# A minibinder against a Bacillus endospore appendage protein

## The starting design

The starting design is an 84-residue minibinder modelled against an endospore appendages core domain-containing protein from Bacillus. All structures and binding effects described here come from computation rather than measurement.

Target sequence: MKKKSLDFKYLFPIPCAFPIPICDPSPIPKEERKLVCNGICGNFLLSDNITFLEVLEKRIDQPVTATVTVFNSLQSSLIEISVQQSMSSSILFIVPPGNSISKTIEDTQSVTIRLLEPGSASGKFCLDINFTIKAL

Starting binder sequence: DDDTGYIKVMGREFPIDDYFKQINVFIVPDDDDDDDDLRVFFIIRRKPKDDDDKIKYFLIDPDDNEREFDDEDDAKKALRKLIQ

Structure prediction before any mutation:
């Protein structure tokens, strides 16, 4: 159950094995507002003791668009990504072992990775979040 | 204010006032205990808004201790020493 020492190669280099989120300047609706891009990448580890991780929670009023990319390793149990939205129910998608899925979801409030079957799961995630703030 | 607030990444609050920020999360199992606890480290690449415009790297350990580096490789070295 308990893993011995994490091999440094899983941490370094930890570039996302997926496309790195890139802030793409879309048409900005007024010069008074600025587009903010944050990249959030990491690994996840899930087990029967820790069955979910909330990787992102929005605590701002501005709408956030998130591009969520998740890779589930070949040795993992099935996982589910849950993206809570502000005006509707969650968007759910399943990432089978050895697979990657990427989706762009408007009005993101939170992103959770959870274990869908007993066992364990590991892998990587990248989030590219975009929103606007008032320009100075 | 519409500029106040933060996002939470793995339970840690990050302010929203940077135009660009890359947050790298490193989840490490606690080898000394059960799988109930995870050690979460961050390396953050950011451009401070209200200082000079140099890019800086910040290593944050699970106890919320923050160390600043000019070079990402030095931040990664420090992380490696903490998790060995």
């Amino acid at each position: 159950m308990k893993k011995k020492s994490l091999d440094f190669k899983y941490l370094f280099p930890i570039p996302c094995a997926f496309p790195i989120p890139i802030c793409d300047p879309s048409p900005i609706p007024k010069e008074e507002r600025k587009l903010v891009c944050n990249g959030i990448c990491g690994n996840f580890l899930l087990s029967d003791n820790i069955t979910f991780l909330e990787v992102l929670e929005k605590r701002i009023d501005q709408p956030v668009t998130a591009t969520v990319t998740v890779f589930n390793s070949l040795q993992s149990s099935l996982i589910e990504i849950s993206v809570q939205q502000s005006m509707s129910s969650s968007i759910l998608f399943i990432v089978p072992p050895g697979n990657s899925i990427s989706k762009t979801i408007e009005d993101t409030q939170s992103v959770t990775i959870r274990l869908l079957e007993p066992g364990s799961a590991s892998g990587k995630f990248c989030l590219d979040i975009n929103f606007t703030i008032k320009a100075l | 204010d519409d500029d106040t607030g933060y996002i939470k990444v793995m339970g840690r609050e990050f302010p929203i006032d940077d135009y660009f920020k890359q947050i790298n999360v490193f989840i490490v199992p606690d080898d000394d205990d059960d799988d109930d606890d995870l050690r979460v480290f961050f390396i953050i690449r950011r451009k401070p808004k209200d200082d000079d415009d140099k890019i800086k790297y910040f290593l944050i350990d699970p106890d919320d201790n923050e160390r600043e580096f000019d070079d990402e490789d030095d931040a990664k070295k420090a992380l490696r020493k903490l998790i060995q």

The binder attaches by pairing its strands with those of the target. In its first strand, Y6 and K8 form backbone hydrogen bonds with target R59 and E57. In its third, K21, I23 and V25 pair with target G39 and C41. Nonpolar side chains add to these pairings: binder I7 meets target L56 and I129, binder V9 and I23 meet target I40, and binder I16 meets target I60 and F131.

Each step makes one replacement in the running best, the best design so far, and is compared with it.

## Step 1: D31M

Binder D31, in a loop, only grazes target K3. With methionine in its place, the binder is predicted to match the running best. M31 finds no lasting contact, so its nonpolar side chain probably has nothing to bury against. The starting design stays.

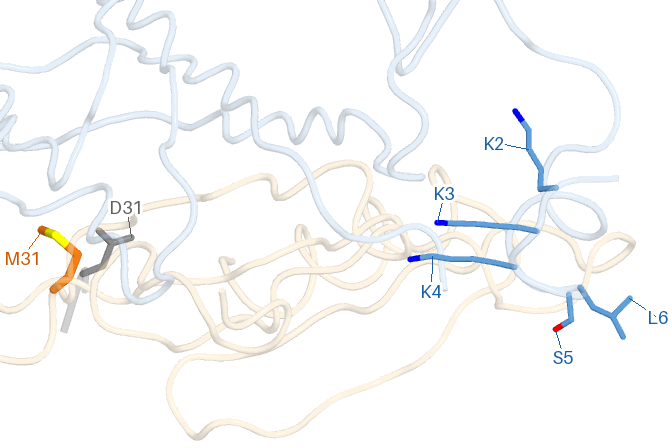
D31M beside target K2 through L6, with the old side chain gray, the new one orange and target residues blue. Dashes in these pictures mark polar contacts in a single prediction; a bond that most other predictions lack is treated as absent in the text.

## Step 2: M10A

Binder M10, in the loop after the first strand, rests against target L53 and V55. Alanine cuts its side chain back to a methyl group. The predicted result is better binding, and M10A is carried forward.

A10 forms backbone hydrogen bonds with target E54 and V55. Elsewhere, binder I27 gains contact with target L53 and binder L38 with target L45, while binder D3 loses its hydrogen bond to the backbone of target K134. A plausible reading is that methionine holds the two backbones apart, and that the smaller residue lets the strand pairing extend.

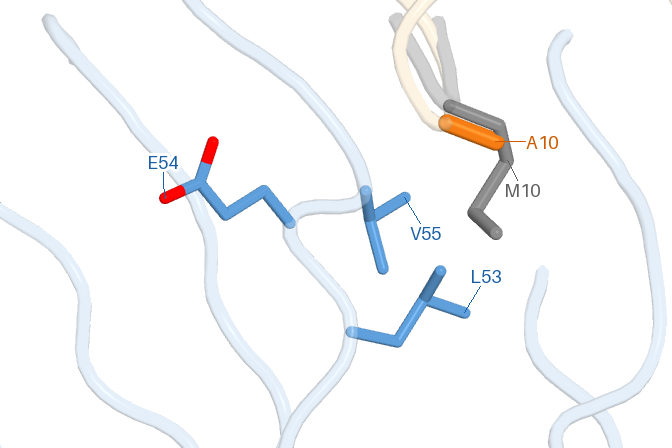
M10A with target L53, E54 and V55.

## Step 3: I27V

Binder I27, in the third strand, lies against target N43, L45 and L53, and its backbone hydrogen bonds to N43. Valine probably makes no difference to predicted affinity. V27 loses L53 but keeps the rest, suggesting that a shorter branched side chain is enough here. I27 is retained.

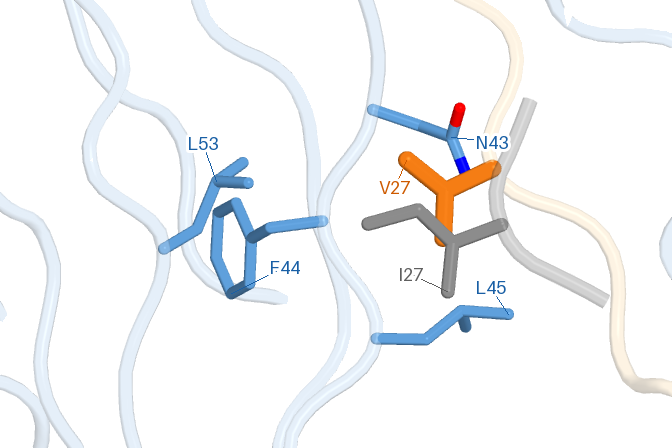
I27V with target N43, F44, L45 and L53.

## Step 4: D18Y

Binder D18, a loop residue, sits against target K34 and forms a salt bridge with it. For tyrosine, the prediction is no change from the running best. Y18 gives up the salt bridge and only brushes target V36 and I133. The charge pair may be worth little, as is common where water competes for both partners. D18 stays.

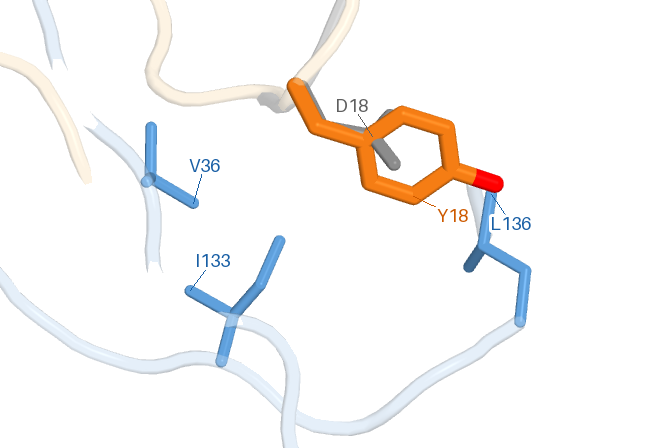
D18Y with target V36, I133 and L136, the old binder laid onto the new pose.

## Step 5: N24D

Binder N24, in the third strand, makes only faint contact with target C41. With the similarly sized but negative aspartate in place, the modelled binder appears to equal the running best. D24 is just as loosely engaged, so the charge presumably has little to act on. The replacement is not kept.

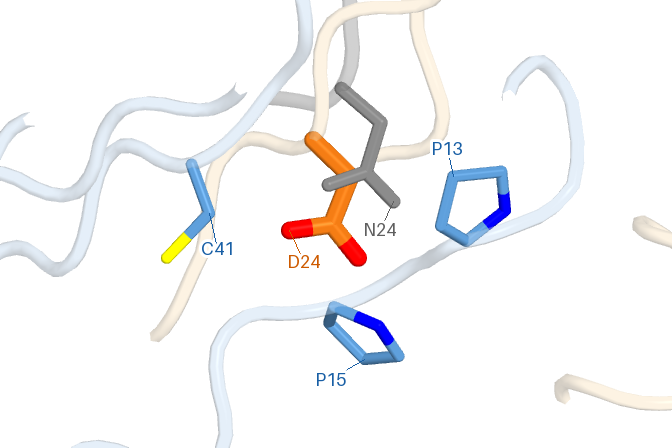
N24D with target P13, P15 and C41.

## Step 6: F26L

Binder F26, also in the third strand, leans on target F12. Leucine keeps the position nonpolar but removes the ring, and the predicted result is unchanged binding. L26 loses F12 and only skims target N43, which suggests that the aromatic contact contributes little. F26 remains.

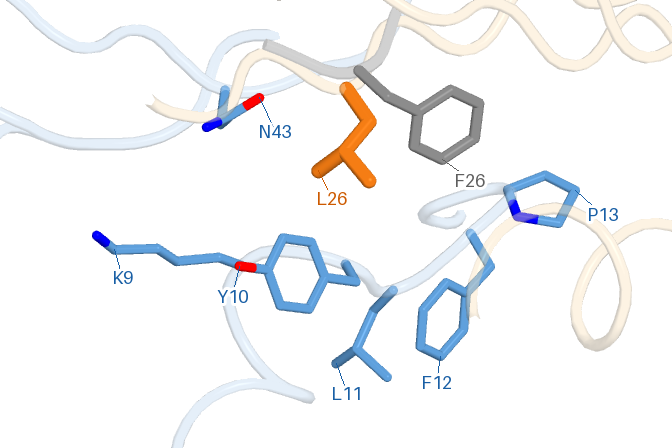
F26L with target K9 through P13 and N43.

## Step 7: F26T

The same binder phenylalanine, still against target F12, now becomes threonine, which is small, polar and well suited to strands. This replacement looks neutral for computed affinity. Like leucine, T26 leaves F12 and has only marginal contact with target N43. The position apparently needs neither bulk nor a wholly nonpolar side chain. The running best stands.

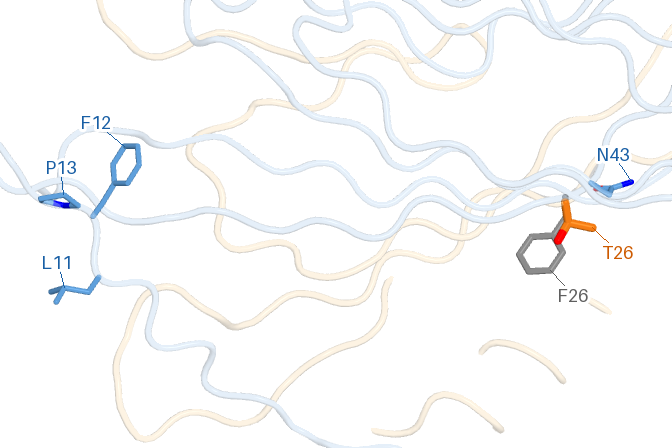
F26T with target L11, F12, P13 and N43.

## Step 8: I23E

Binder I23 lies within the third strand, where its backbone hydrogen bonds with target G39 and C41. Glutamate puts a negative charge in place of a branched hydrocarbon. The prediction is a large regression from the running best, and I23 is retained.

E23 keeps both backbone pairings and even adds a hydrogen bond to target N38, so the contacts alone do not explain the loss. The likely cause is the setting: in the starting model, this side chain lies against nonpolar target I40. A carboxylate there would have to shed water at a cost that a hydrogen bond may not repay. Glutamate also favors strands less than isoleucine does.

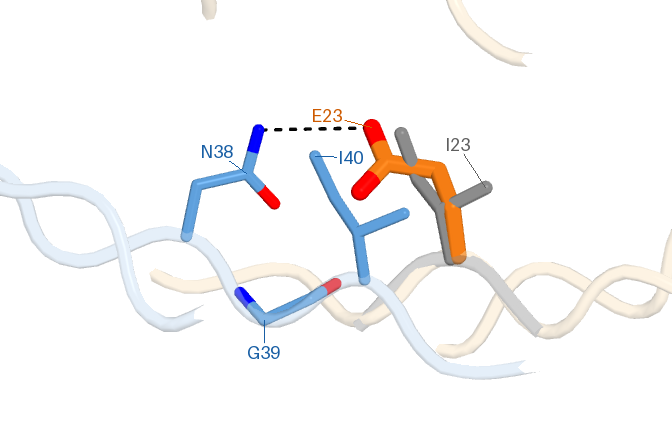
I23E with target N38, G39 and I40.

## Step 9: I16V

Binder I16 reaches from a loop to target I60 and F131. With valine in place, the binder is expected to bind about as well as the running best. V16 touches the same residues, so this nonpolar patch seems adequately covered by a side chain one carbon smaller. I16 stays.

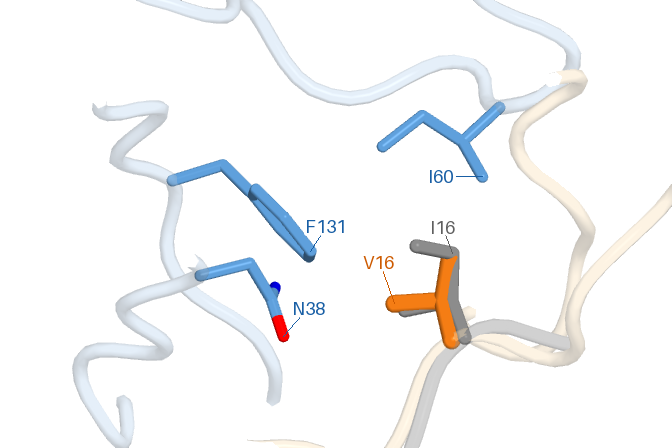
I16V with target N38, I60 and F131.

## Step 10: K76I

Binder K76, in the helix, touches target F12 in the starting design but has no consistent contact in the running best. Isoleucine gives no predicted change in binding. I76 likewise stays clear of the target, probably too far away for its nonpolar surface to matter. Hydrogen bonds from the binder's F20 backbone to target N38 and from binder D36 to target N49 disappear without evident cost. K76 is kept.

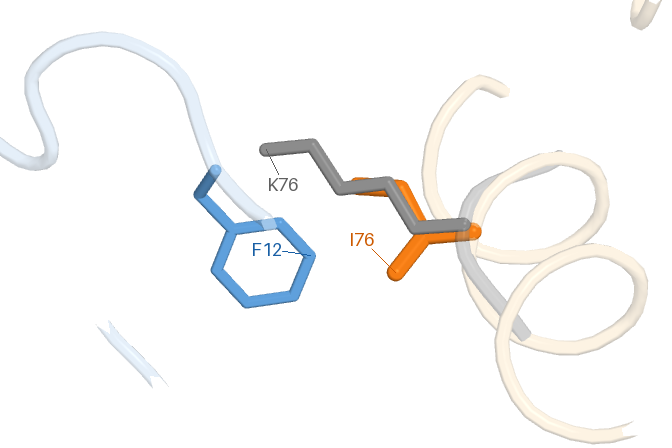
K76I with target F12.

## Step 11: F26I

Binder F26, the strand residue resting on target F12, is replaced with isoleucine. The likely effect on predicted affinity is none. I26 preserves the F12 contact that leucine and threonine lose, yet all three perform alike, which strengthens the inference that this contact is dispensable. The running best is unchanged.

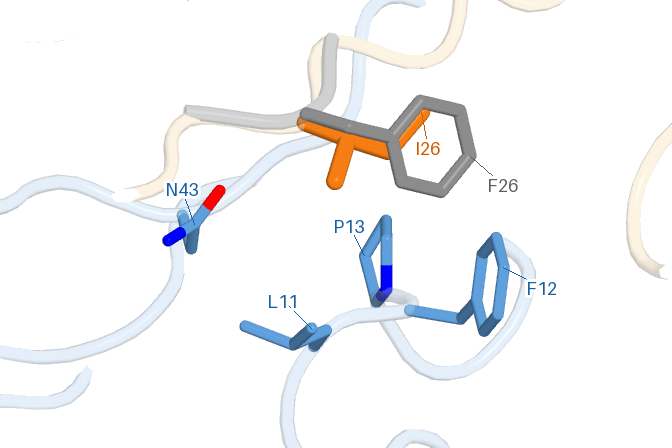
F26I with target L11, F12, P13 and N43.

## Step 12: I16M

Binder I16, against target I60 and F131, now becomes the longer, more flexible methionine. The computed binding is level with the running best. M16 keeps both contacts and extends to target I129. Together with valine, this suggests that the position accepts nonpolar side chains of several shapes without rewarding extra reach. The replacement is set aside.

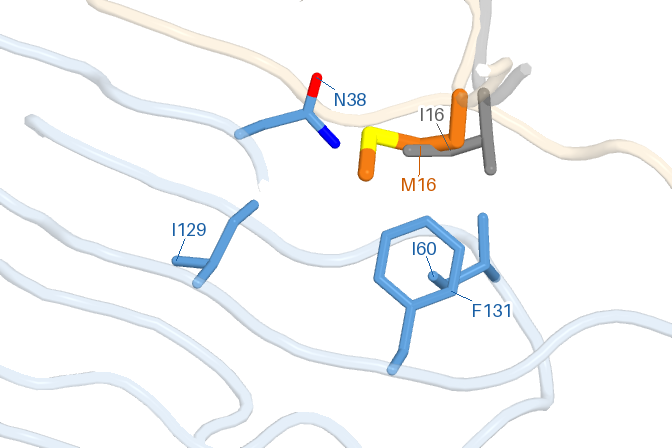
I16M with target N38, I60, I129 and F131.

## Step 13: D37E

Binder D37, in a loop, just brushes target I50. With glutamate in place, the binder is predicted to perform like the running best. E37 has the same glancing contact, as might be expected of an acid beside a hydrocarbon. The binder's F20 backbone again loses its hydrogen bond to target N38. D37 stays.

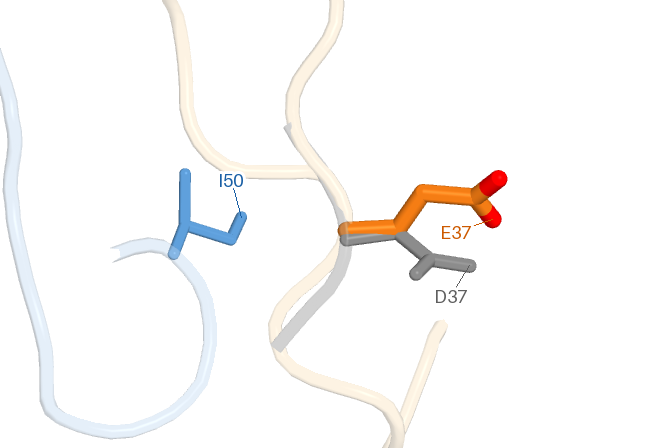
D37E with target I50.

## Step 14: E13D

Binder E13, in the second strand, has only slight contact with target R59. Shortening it to aspartate is expected to leave binding unchanged. D13 forms a salt bridge with R59, while the bond between binder F20 and target N38 is lost. As at position 18, a charge pair seems to count for little, although the gain and loss could also offset each other. E13 remains.

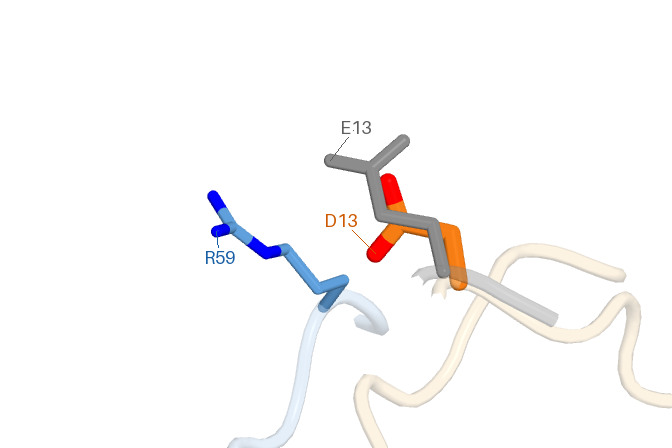
E13D with target R59.

## Step 15: R80F

Binder R80, in the helix, lies against target F8. Phenylalanine appears neutral for predicted affinity. F80 holds no stable contact, so no aromatic pairing develops. Binder D3 regains its side-by-side contact with target K134 and its hydrogen bond to that residue's backbone, while binder F20 loses its bond to target N38. The helix seems peripheral to the interface, and R80 is kept.

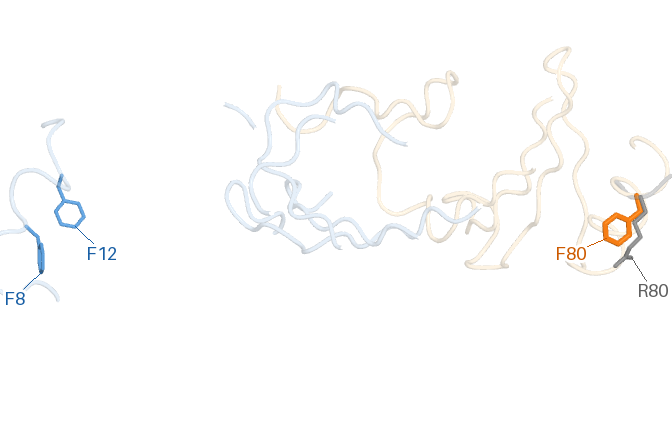
R80F with target F8 and F12.

## Step 16: I7F

Binder I7, in the first strand, touches target L56 in the running best. Phenylalanine puts a larger, flat side chain there. The prediction is an improvement on the running best, and I7F is carried forward alongside M10A.

F7 contacts target L56, K58, I60, V64, I129 and F131. The ring probably fills a largely nonpolar hollow that isoleucine only partly occupies, while the backbone bonds of its neighbors hold it in position. Other changes may contribute. Binder D3 gains a salt bridge with target R33, a hydrogen bond to target Q62 and contact with target I133, and binder K8 no longer sits close to the like charge of target R59.

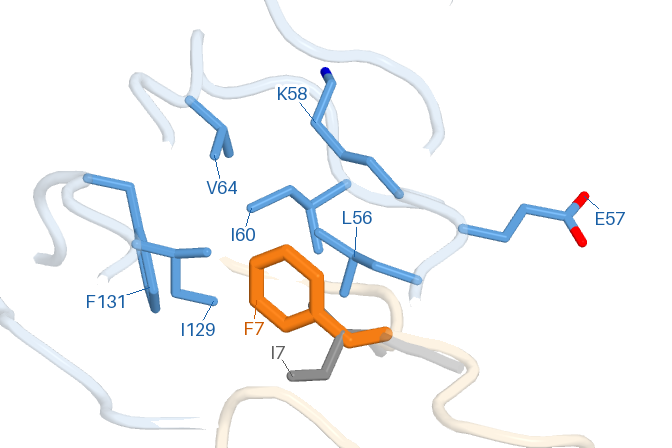
I7F with target L56, E57, K58, I60, V64, I129 and F131.

## Step 17: L38P

Binder L38, in the fourth strand, rests on target I50. With proline in place, the modelled binder appears to match the running best. P38 keeps the contact, suggesting that its ring supplies enough nonpolar surface and that its constrained backbone is tolerated here. L38 stays.

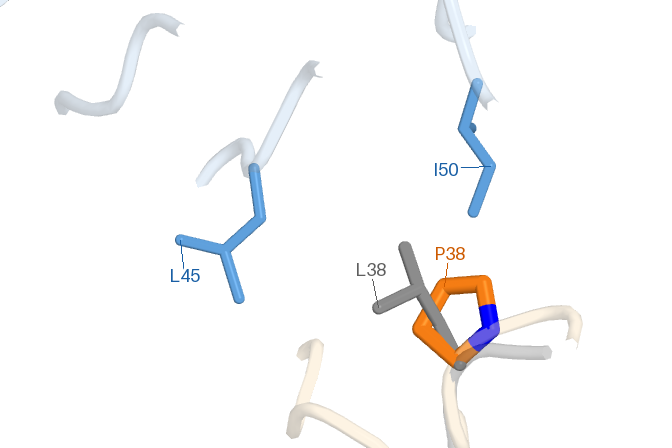
L38P with target L45 and I50.

## Step 18: Q22E

Binder Q22, in the third strand, lies against target G39. Glutamate brings no predicted change in binding. E22 has a looser contact with G39, and binder I16 loses contact with target I133. Neighboring side chains in a strand point to opposite faces, which may explain why a charge is tolerated here but not at position 23. Q22 is retained.

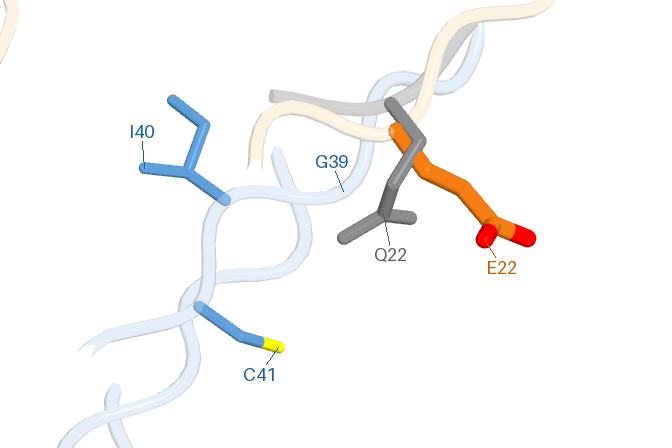
Q22E with target G39, I40 and C41.

## The final design

The best design overall carries M10A and I7F. It is predicted to bind far better than the starting design, and its interface is modelled with confidence.

Final binder sequence: DDDTGYFKVAGREFPIDDYFKQINVFIVPDDDDDDDDLRVFFIIRRKPKDDDDKIKYFLIDPDDNEREFDDEDDAKKALRKLIQ

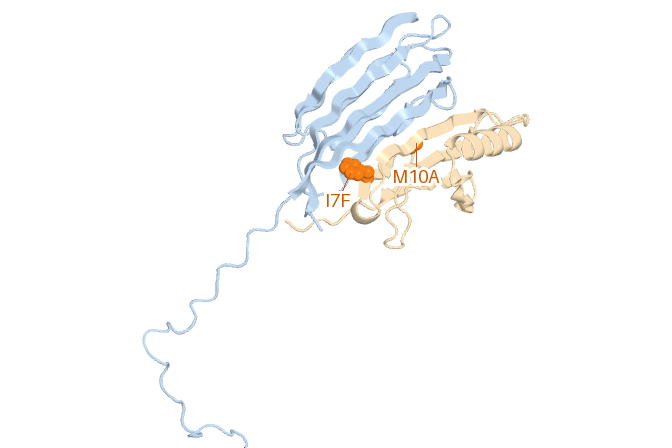
The final complex, with the target pale blue, the binder pale orange and the side chains that differ from the start shown as orange spheres.

## What this target wants from a binder

The predictions favor a binder that pairs with two target strands and fills the nonpolar surface beside them. Binder positions 6, 8 and 10 bond to the target backbone between E54 and R59, while positions 21, 23 and 25 pair with target G39 and C41.

Position 7 favors a large aromatic side chain that reaches target L56, I60, V64, I129 and F131. Position 10 favors a small one, apparently so that the backbone can approach target E54 and V55. Position 23, beside target I40, favors isoleucine strongly over glutamate, which argues for keeping it nonpolar. Medium nonpolar side chains suffice at position 16, against target I60 and F131, and at position 27, against target L45.

The features to avoid are a negative charge at position 23 and the bulk of methionine at position 10. The predictions give little reason to pursue peripheral salt bridges, contact with target F12, or extra nonpolar side chains at binder positions 31, 76 and 80.